# Nanobody design against a DUF1694 domain-containing protein from Leptotrichiaceae

Target sequence: MILENDILKKIEKVKDKIINARIEKNKYLGEYKERVIVALTKQELEEKFIYPEVIKALRKKIASKMIVSRDVDLSKLKKYIYLAKQMKISCKMIDGISYTGEVGLVVIADDEVKNRSEDPVVLSFKERILNSGLDIVFYQAMGKKISKKYYEIIKEKLPELVDYYEPIGFFDKITGTICPITQKLEN

Starting nanobody, numbered sequentially along the chain: QVQLQESGGGLVQAGGSLRLSCAASGQTSSIAVMGWFRQAPGKEREFVAHIYFDNGKTYYADSVQGRFTISRDNAETTVYLQMNSLKPEDTAVYYCAAALKRDVRTGGSHNYWGQGTQVTVSS

A model of the two together, with the target as the first chain:
Amino acid sequence: MILENDILKKIEKVKDKIINARIEKNKYLGEYKERVIVALTKQELEEKFIYPEVIKALRKKIASKMIVSRDVDLSKLKKYIYLAKQMKISCKMIDGISYTGEVGLVVIADDEVKNRSEDPVVLSFKERILNSGLDIVFYQAMGKKISKKYYEIIKEKLPELVDYYEPIGFFDKITGTICPITQKLEN
Amino acid sequence: QVQLQESGGGLVQAGGSLRLSCAASGQTSSIAVMGWFRQAPGKEREFVAHIYFDNGKTYYADSVQGRFTISRDNAETTVYLQMNSLKPEDTAVYYCAAALKRDVRTGGSHNYWGQGTQVTVSS
Repeated sequence: MILENDILKKIEKVKDKIINARIEKNKYLGEYKERVIVALTKQELEEKFIYPEVIKALRKKIASKMIVSRDVDLSKLKKYIYLAKQMKISCKMIDGISYTGEVGLVVIADDEVKNRSEDPVVLSFKERILNSGLDIVFYQAMGKKISKKYYEIIKEKLPELVDYYEPIGFFDKITGTICPITQKLEN
Repeated sequence: QVQLQESGGGLVQAGGSLRLSCAASGQTSSIAVMGWFRQAPGKEREFVAHIYFDNGKTYYADSVQGRFTISRDNAETTVYLQMNSLKPEDTAVYYCAAALKRDVRTGGSHNYWGQGTQVTVSS
């Protein structure tokens, strides 16, 4: 005698696994989460500056390809596409209609990624700055020269972002360069 | 105010492991980020790792990536640094650091720091 209820339960459990895997792939531009080294949201791709985690991911031996969503303007993707080309990593652009959600870029490994945080999506520049107890003016000052006082605070609180700032030096003072953070916070 | 106390430093042979702990006390509900820095004699203090409390995201210096793991007890304001495959160049005083959640009045302030714990890796 065959227990049909036991067979049906096993079939339903397999269907649930397939559905959950498909849902997860849709979140990561058609790729299994286990193979995602790093992901950026569509909003993070709107940023002027390249996320350093993408550079680190593309350098890994296991990195095999980068996938980007056509939902993001090509002008915002070009810096990442060029970066992948320089590092000889294949880049594929896909239609976002089939792959809905926040993610607009993934760097994919040949095999399962080990020792990675549960969520491969990086924390945005803005969120890192605000969560470190810094005023939004530090985010607005990215790419600009800032006083040595505030440069040292960035180096201390957000060392992974310090390269997006330059300290005001002697010649900057001669030419009248003014720190935008000083203007906002010390007014 | 937040106070930070490191523990777990010591002497270990190259290739060995150590686990550092940092316990926070005081106004700990305000902490948004905790991490580790280190300073070898004659060198500048350098970043090792930090963890964001809101989402558990972690970031590491290139020199320790893959060897060190920062983690947090879910119920505590204690962070740990698991240091594996230690090398003599990891010898330093290790400092715990904490940043508080955004406060408009403190929008450009320094981290809170512990006193440091010595890690020595013999060859």

All structures and binding outcomes here are computed predictions, and none has been measured.

## 1. V33A+L100I

V33A+L100I is expected to reduce affinity sharply relative to the starting design. Val33 in CDR1 only grazes the target's Asn131 and Ser132, while Leu100 in CDR3 forms a main-chain hydrogen bond with the target's Gly133. The variant has no reliable binding pose. Isoleucine keeps the backbone groups needed for that bond, so the contacts alone do not explain the loss.

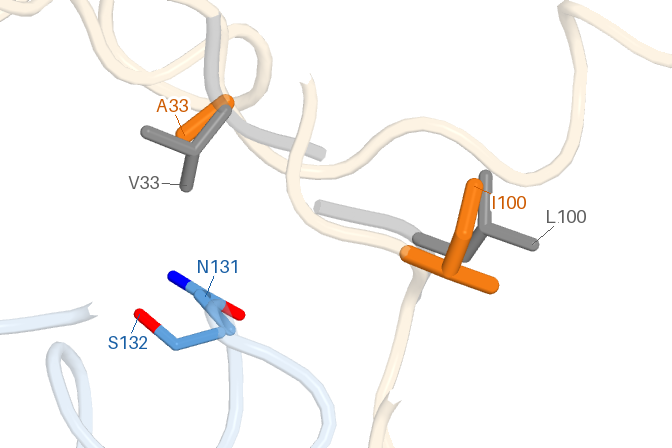
V33A+L100I on the earlier pose near target Asn131 and Ser132, with old side chains gray, new ones orange and target residues blue. The close-ups each come from a single predicted structure, whose polar contacts are dashed; the text goes by what most predictions agree on, which may be fewer bonds.

## 2. N55T+Y59F

This pair of CDR2 mutations is expected to enhance affinity. Thr55, like the asparagine before it, only brushes the target's Leu123. Tyr59 packs against the target's Glu53 and Arg128 and hydrogen-bonds to the Leu123 backbone; Phe59, lacking the hydroxyl, gives up that bond and lies against Arg128 and Glu160.

Elsewhere, the binder's Ala32 and Ala99 stop packing on Asn131 and Ser132, respectively, and its Lys57 loses a salt bridge to Asp119. The ring may sit better against the aliphatic parts of Arg128 and Glu160, but neither mutation is tested alone. Both carry forward in the best design so far.

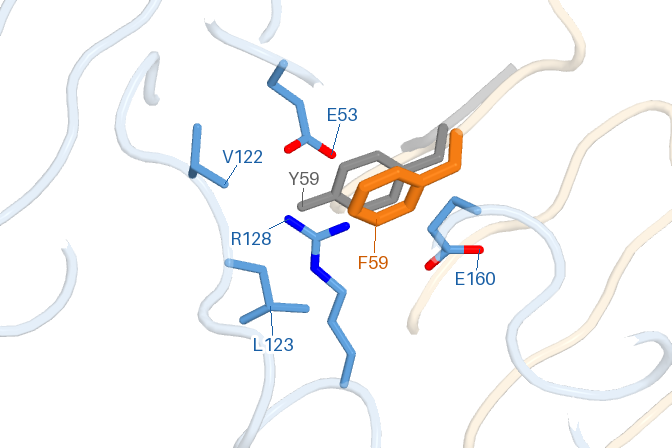
Y59F among target Glu53, Leu123, Arg128 and Glu160.

## 3. T55I+S109R

A large reduction in affinity is expected from T55I+S109R. Ile55 now packs against the target's Leu123, as does the binder's Phe59. In CDR3, however, the backbone hydrogen bond from Ser109 to the target's Lys157 dwindles to a glancing contact with Arg109. The binder also loses hydrogen bonds from His50 to Glu160 and from Asn111 to the Glu156 backbone. A long, positive side chain near a lysine may displace the loop, costing more than the added packing returns.

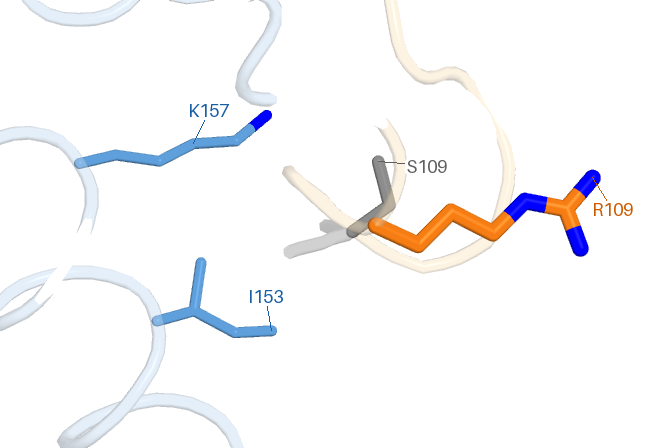
S109R beside target Ile153 and Lys157.

## 4. K57F+G108I

Compared with the best design so far, K57F+G108I is expected to reduce affinity greatly, and its pose is uncertain. Lys57 in CDR2 hydrogen-bonds to the target backbone at Asp119 and Val121 and rests on Leu123; phenylalanine cannot donate those bonds. Gly108 in CDR3 lightly touches the target's Leu134, Phe138, Tyr150, Ile153 and Leu185. That hydrophobic patch might seem to suit isoleucine, but the loop may need glycine's small size or flexibility.

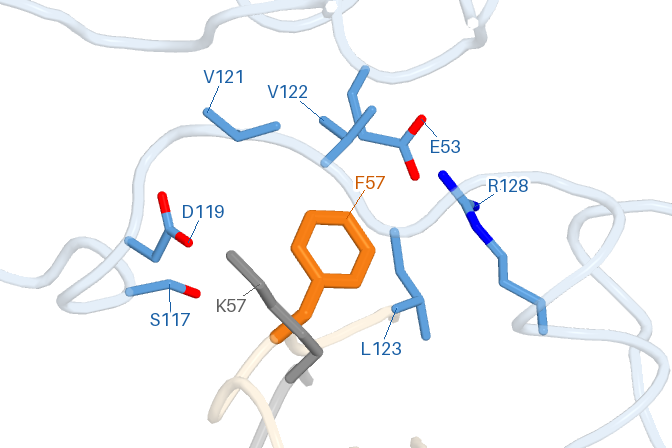
K57F near target Asp119, Val121 and Leu123.

## 5. T55V+K57D

Here too, affinity is expected to fall steeply, with no dependable pose. Valine closely matches the shape of Thr55, which has little contact with the target's Leu123. K57D is the more drastic mutation, replacing a long hydrogen-bond donor with a short acid that faces backbone carbonyls and the target's Asp119. Together with variant 4, this suggests that the lysine matters.

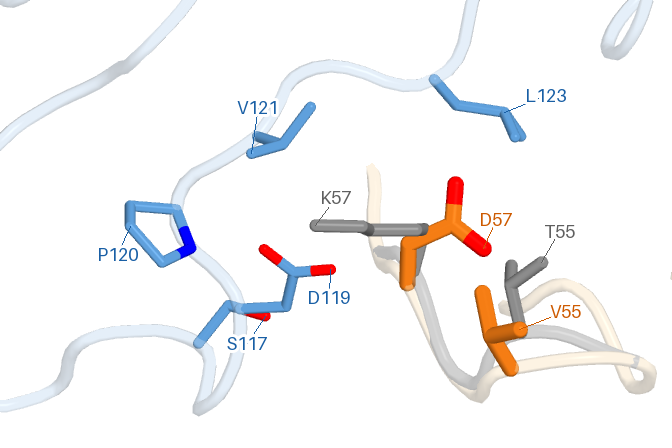
T55V+K57D on the earlier pose near target Asp119, Val121 and Leu123.

## 6. A32I+T106K

A32I+T106K is expected to reduce affinity considerably. Ala32 in CDR1 just reaches the target's Asn131, and Thr106 in CDR3 has no persistent target contact. The variant cannot be placed reliably, and such sparse contacts do not reveal why.

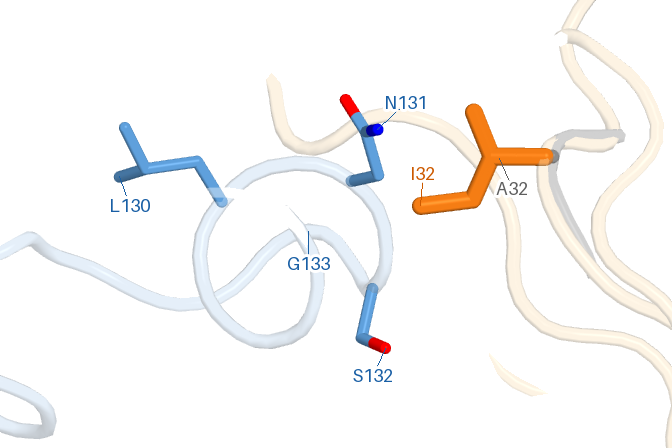
A32I on the earlier pose beside target Leu130, Asn131, Ser132 and Gly133.

## 7. K101P+H110F

These two CDR3 mutations are expected to reduce affinity markedly. Lys101 skims the target's Gly133, whereas Pro101 makes no lasting contact. His110 packs against the target's Ile153 and Glu156 and hydrogen-bonds to Glu156. The variant binds in a different predicted pose, with Phe110 against the target's Phe170 and Phe171. Losing histidine's polar ring, or stiffening the loop with proline, may undermine the original arrangement.

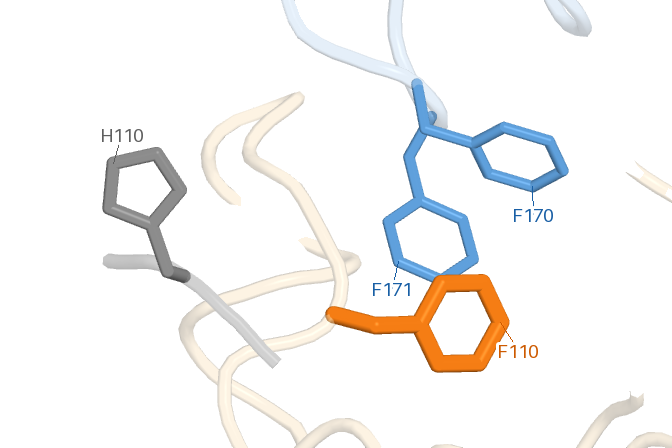
H110F near target Phe170 and Phe171, with the old binder laid onto the new pose.

## 8. G107Y+S109M

The expected effect of G107Y+S109M is a large drop in affinity. Both original CDR3 residues bind through their main chain: Gly107 to the target's Asp135 backbone, and Ser109 to its Lys157. With tyrosine and methionine, no convincing pose emerges. The bulkier side chains may keep the loop from approaching closely enough for these hydrogen bonds.

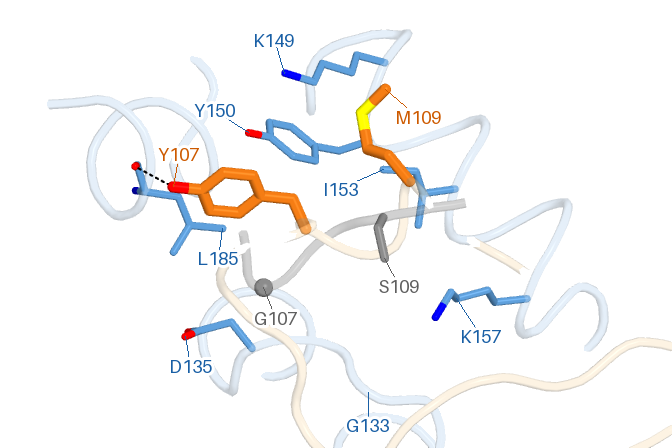
G107Y+S109M near target Asp135, Tyr150, Ile153 and Lys157.

## 9. D103V+S109L

D103V+S109L is also expected to reduce affinity heavily, leaving the pose unresolved. Asp103 has no stable target contact, though it could help shape CDR3. Leucine replaces the serine whose backbone binds the target's Lys157. Arginine, methionine and leucine at position 109 all accompany large predicted losses, which points to a size limit, although each comes with a second mutation.

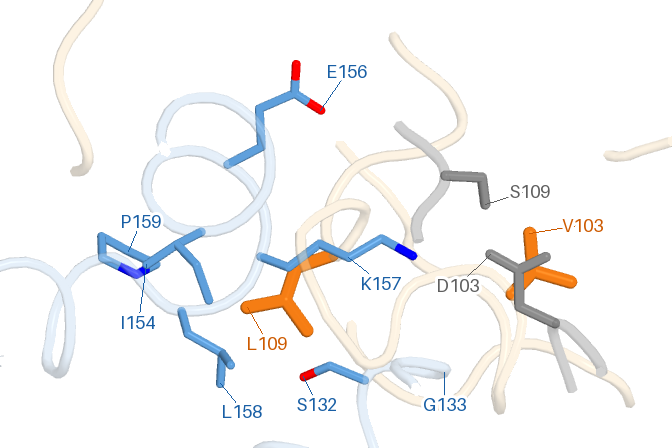
D103V+S109L on the earlier pose near target Gly133, Glu156 and Lys157.

## 10. Y52H+F59N

Affinity is expected to be much reduced by Y52H+F59N. Tyr52 in CDR2 packs against the target's Leu123, Arg128 and Asn131 and hydrogen-bonds to Glu160, while Phe59 covers Arg128 and Glu160. The variant has no trustworthy pose. Both replacements are smaller and more polar, and probably leave the surface around Arg128 poorly covered.

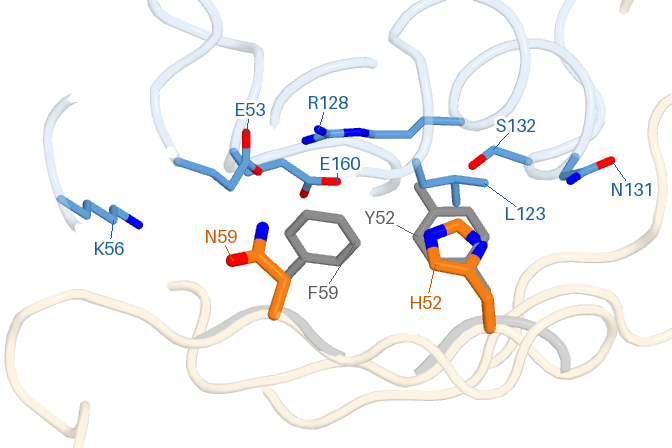
Y52H+F59N on the earlier pose around target Leu123, Arg128, Asn131 and Glu160.

## 11. F59L+L100W

This variant is expected to reduce affinity substantially, and its placement is uncertain. Leu59 stays hydrophobic but lacks the flat ring that Phe59 lays against the target's Arg128 and Glu160. In the best design so far, Leu100 only grazes the target's Ser132 and Gly133, so there is no evident pocket for tryptophan. Either mutation could be responsible.

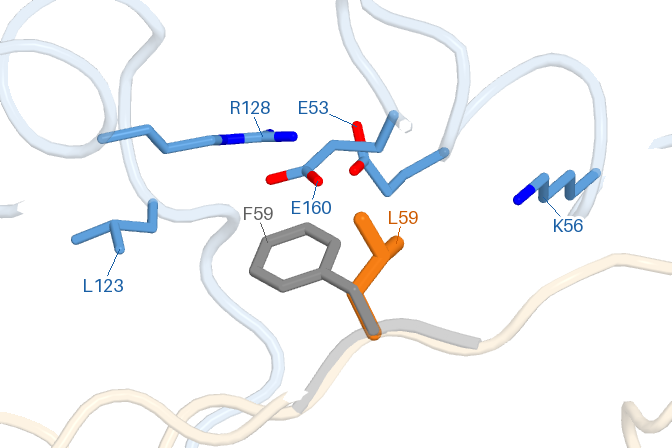
F59L on the earlier pose near target Leu123, Arg128 and Glu160.

## 12. Y52N+T106N

With Y52N+T106N, a severe loss of affinity is expected, and no pose is well supported. Thr106 has no regular target contact to lose. Asparagine at 52 is probably too short to reproduce tyrosine's packing across the target's Leu123, Arg128 and Asn131, which agrees with the histidine result in variant 10.

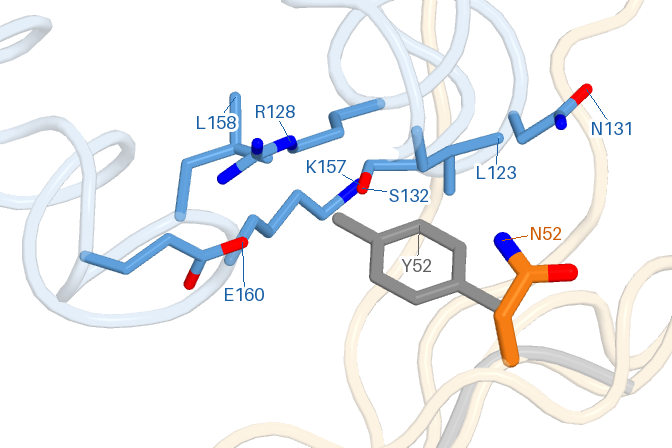
Y52N on the earlier pose near target Leu123, Arg128, Asn131 and Glu160.

## 13. F59Q+K101F

F59Q+K101F is expected to reduce affinity by a wide margin, again without a clear pose. Phenylalanine replaces a lysine that scarcely meets the target's Gly133, and glutamine removes the ring lying on its Arg128 and Glu160. Asparagine, leucine and glutamine at 59 all appear in poorly rated variants, suggesting a preference for an aromatic side chain.

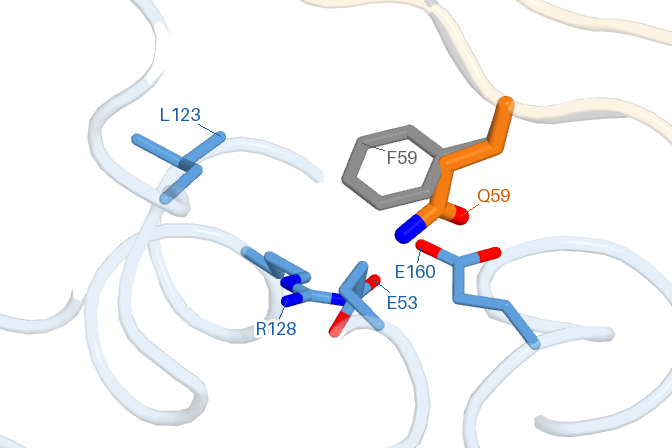
F59Q on the earlier pose among target Glu53, Leu123, Arg128 and Glu160.

## 14. A99S+G107P

A steep reduction in affinity is expected for A99S+G107P, whose pose remains undefined. Serine adds only a hydroxyl to Ala99, which lightly contacts the target's Ser132 and Lys157. Proline removes the amide hydrogen at 107 and restricts the backbone where glycine bonds to the target's Asp135. As with tyrosine in variant 8, the loop may not tolerate losing this glycine.

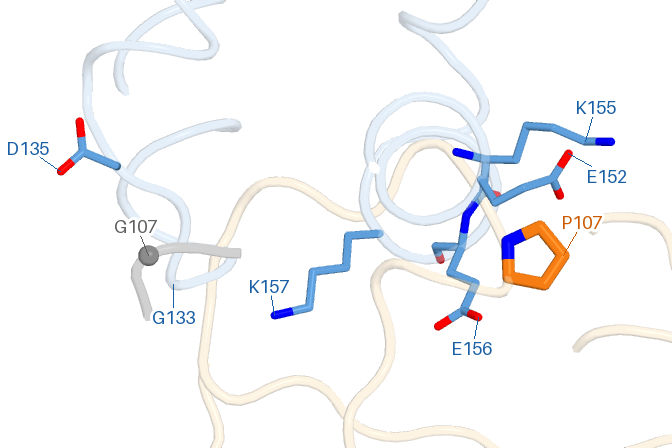
G107P near target Gly133, Asp135 and Lys157.

## 15. V33A+H50R

V33A+H50R is expected to enhance affinity and becomes the best design so far. Ala33 keeps a faint contact with the target's Asn131 but no longer reaches Ser132. His50 in CDR2 packs on the target's Pro159 and hydrogen-bonds to Glu160; Arg50 instead forms a salt bridge with Glu160 and a hydrogen bond to the Lys157 backbone.

The binder's Tyr52 gains packing on Ser132 and a hydrogen bond to the Arg128 backbone, and its Phe37 shifts from Glu156 to Pro159. Framework salt bridges from Glu44 to the target's Lys155 and from Arg45 to its Glu156 are lost.

Arginine's reach and charge plausibly drive the gain, though Ala33 may help make room. V33A also appears in variant 1, so its effect cannot be read apart from its context.

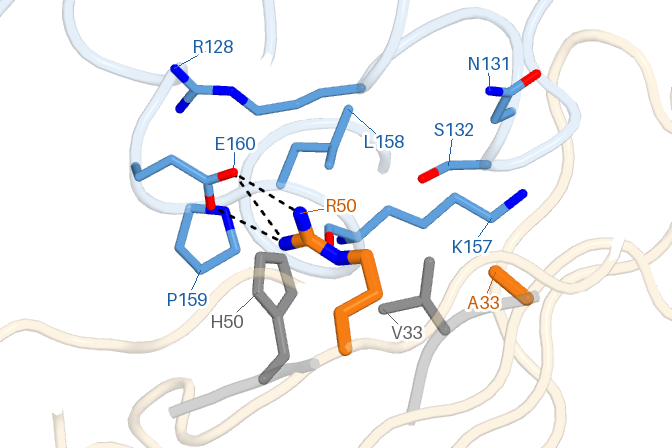
V33A+H50R near target Asn131, Lys157, Pro159 and Glu160.

## What the predictions favor against this target

The best design overall is variant 15, which carries V33A+H50R+N55T+Y59F. It has a confidently modelled interface and is expected to enhance affinity greatly over the start.

Final sequence: QVQLQESGGGLVQAGGSLRLSCAASGQTSSIAAMGWFRQAPGKEREFVARIYFDTGKTFYADSVQGRFTISRDNAETTVYLQMNSLKPEDTAVYYCAAALKRDVRTGGSHNYWGQGTQVTVSS

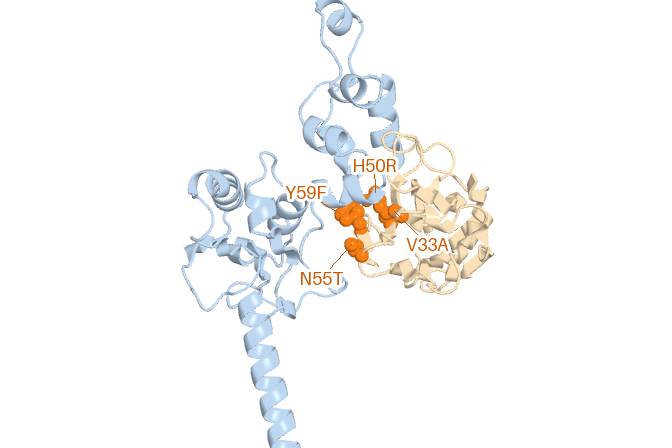
The final complex, with the target pale blue, the binder pale orange and side chains that differ from the start as orange spheres.

In CDR2, the predictions favor a long, positive side chain at 50 to pair with the target's Glu160, and aromatic rings at 52 and 59 to cover its Leu123 and Arg128. They also favor keeping Lys57, which in the final model packs on Leu123 and forms a salt bridge with Glu127.

In CDR3, they favor small residues at 107 to 109, where backbone hydrogen bonds reach the target's Asp135 and Lys157. His110 and Asn111, with framework Trp113, combine packing and hydrogen bonding at the target's Glu156. Arg102 lies along the target's Leu130, Gly133 and Leu134, framework Phe37 and Phe47 cover its Pro159, and Asp62 pairs with its Lys56. Of these supporting residues, only His110 is varied.

The predictions disfavor bulk or proline in the Gly107 to Ser109 stretch, smaller replacements for the CDR2 rings, and loss of the hydrogen-bond donors at 57 and 110. Because every variant carries two mutations, these preferences are inferences rather than isolated effects.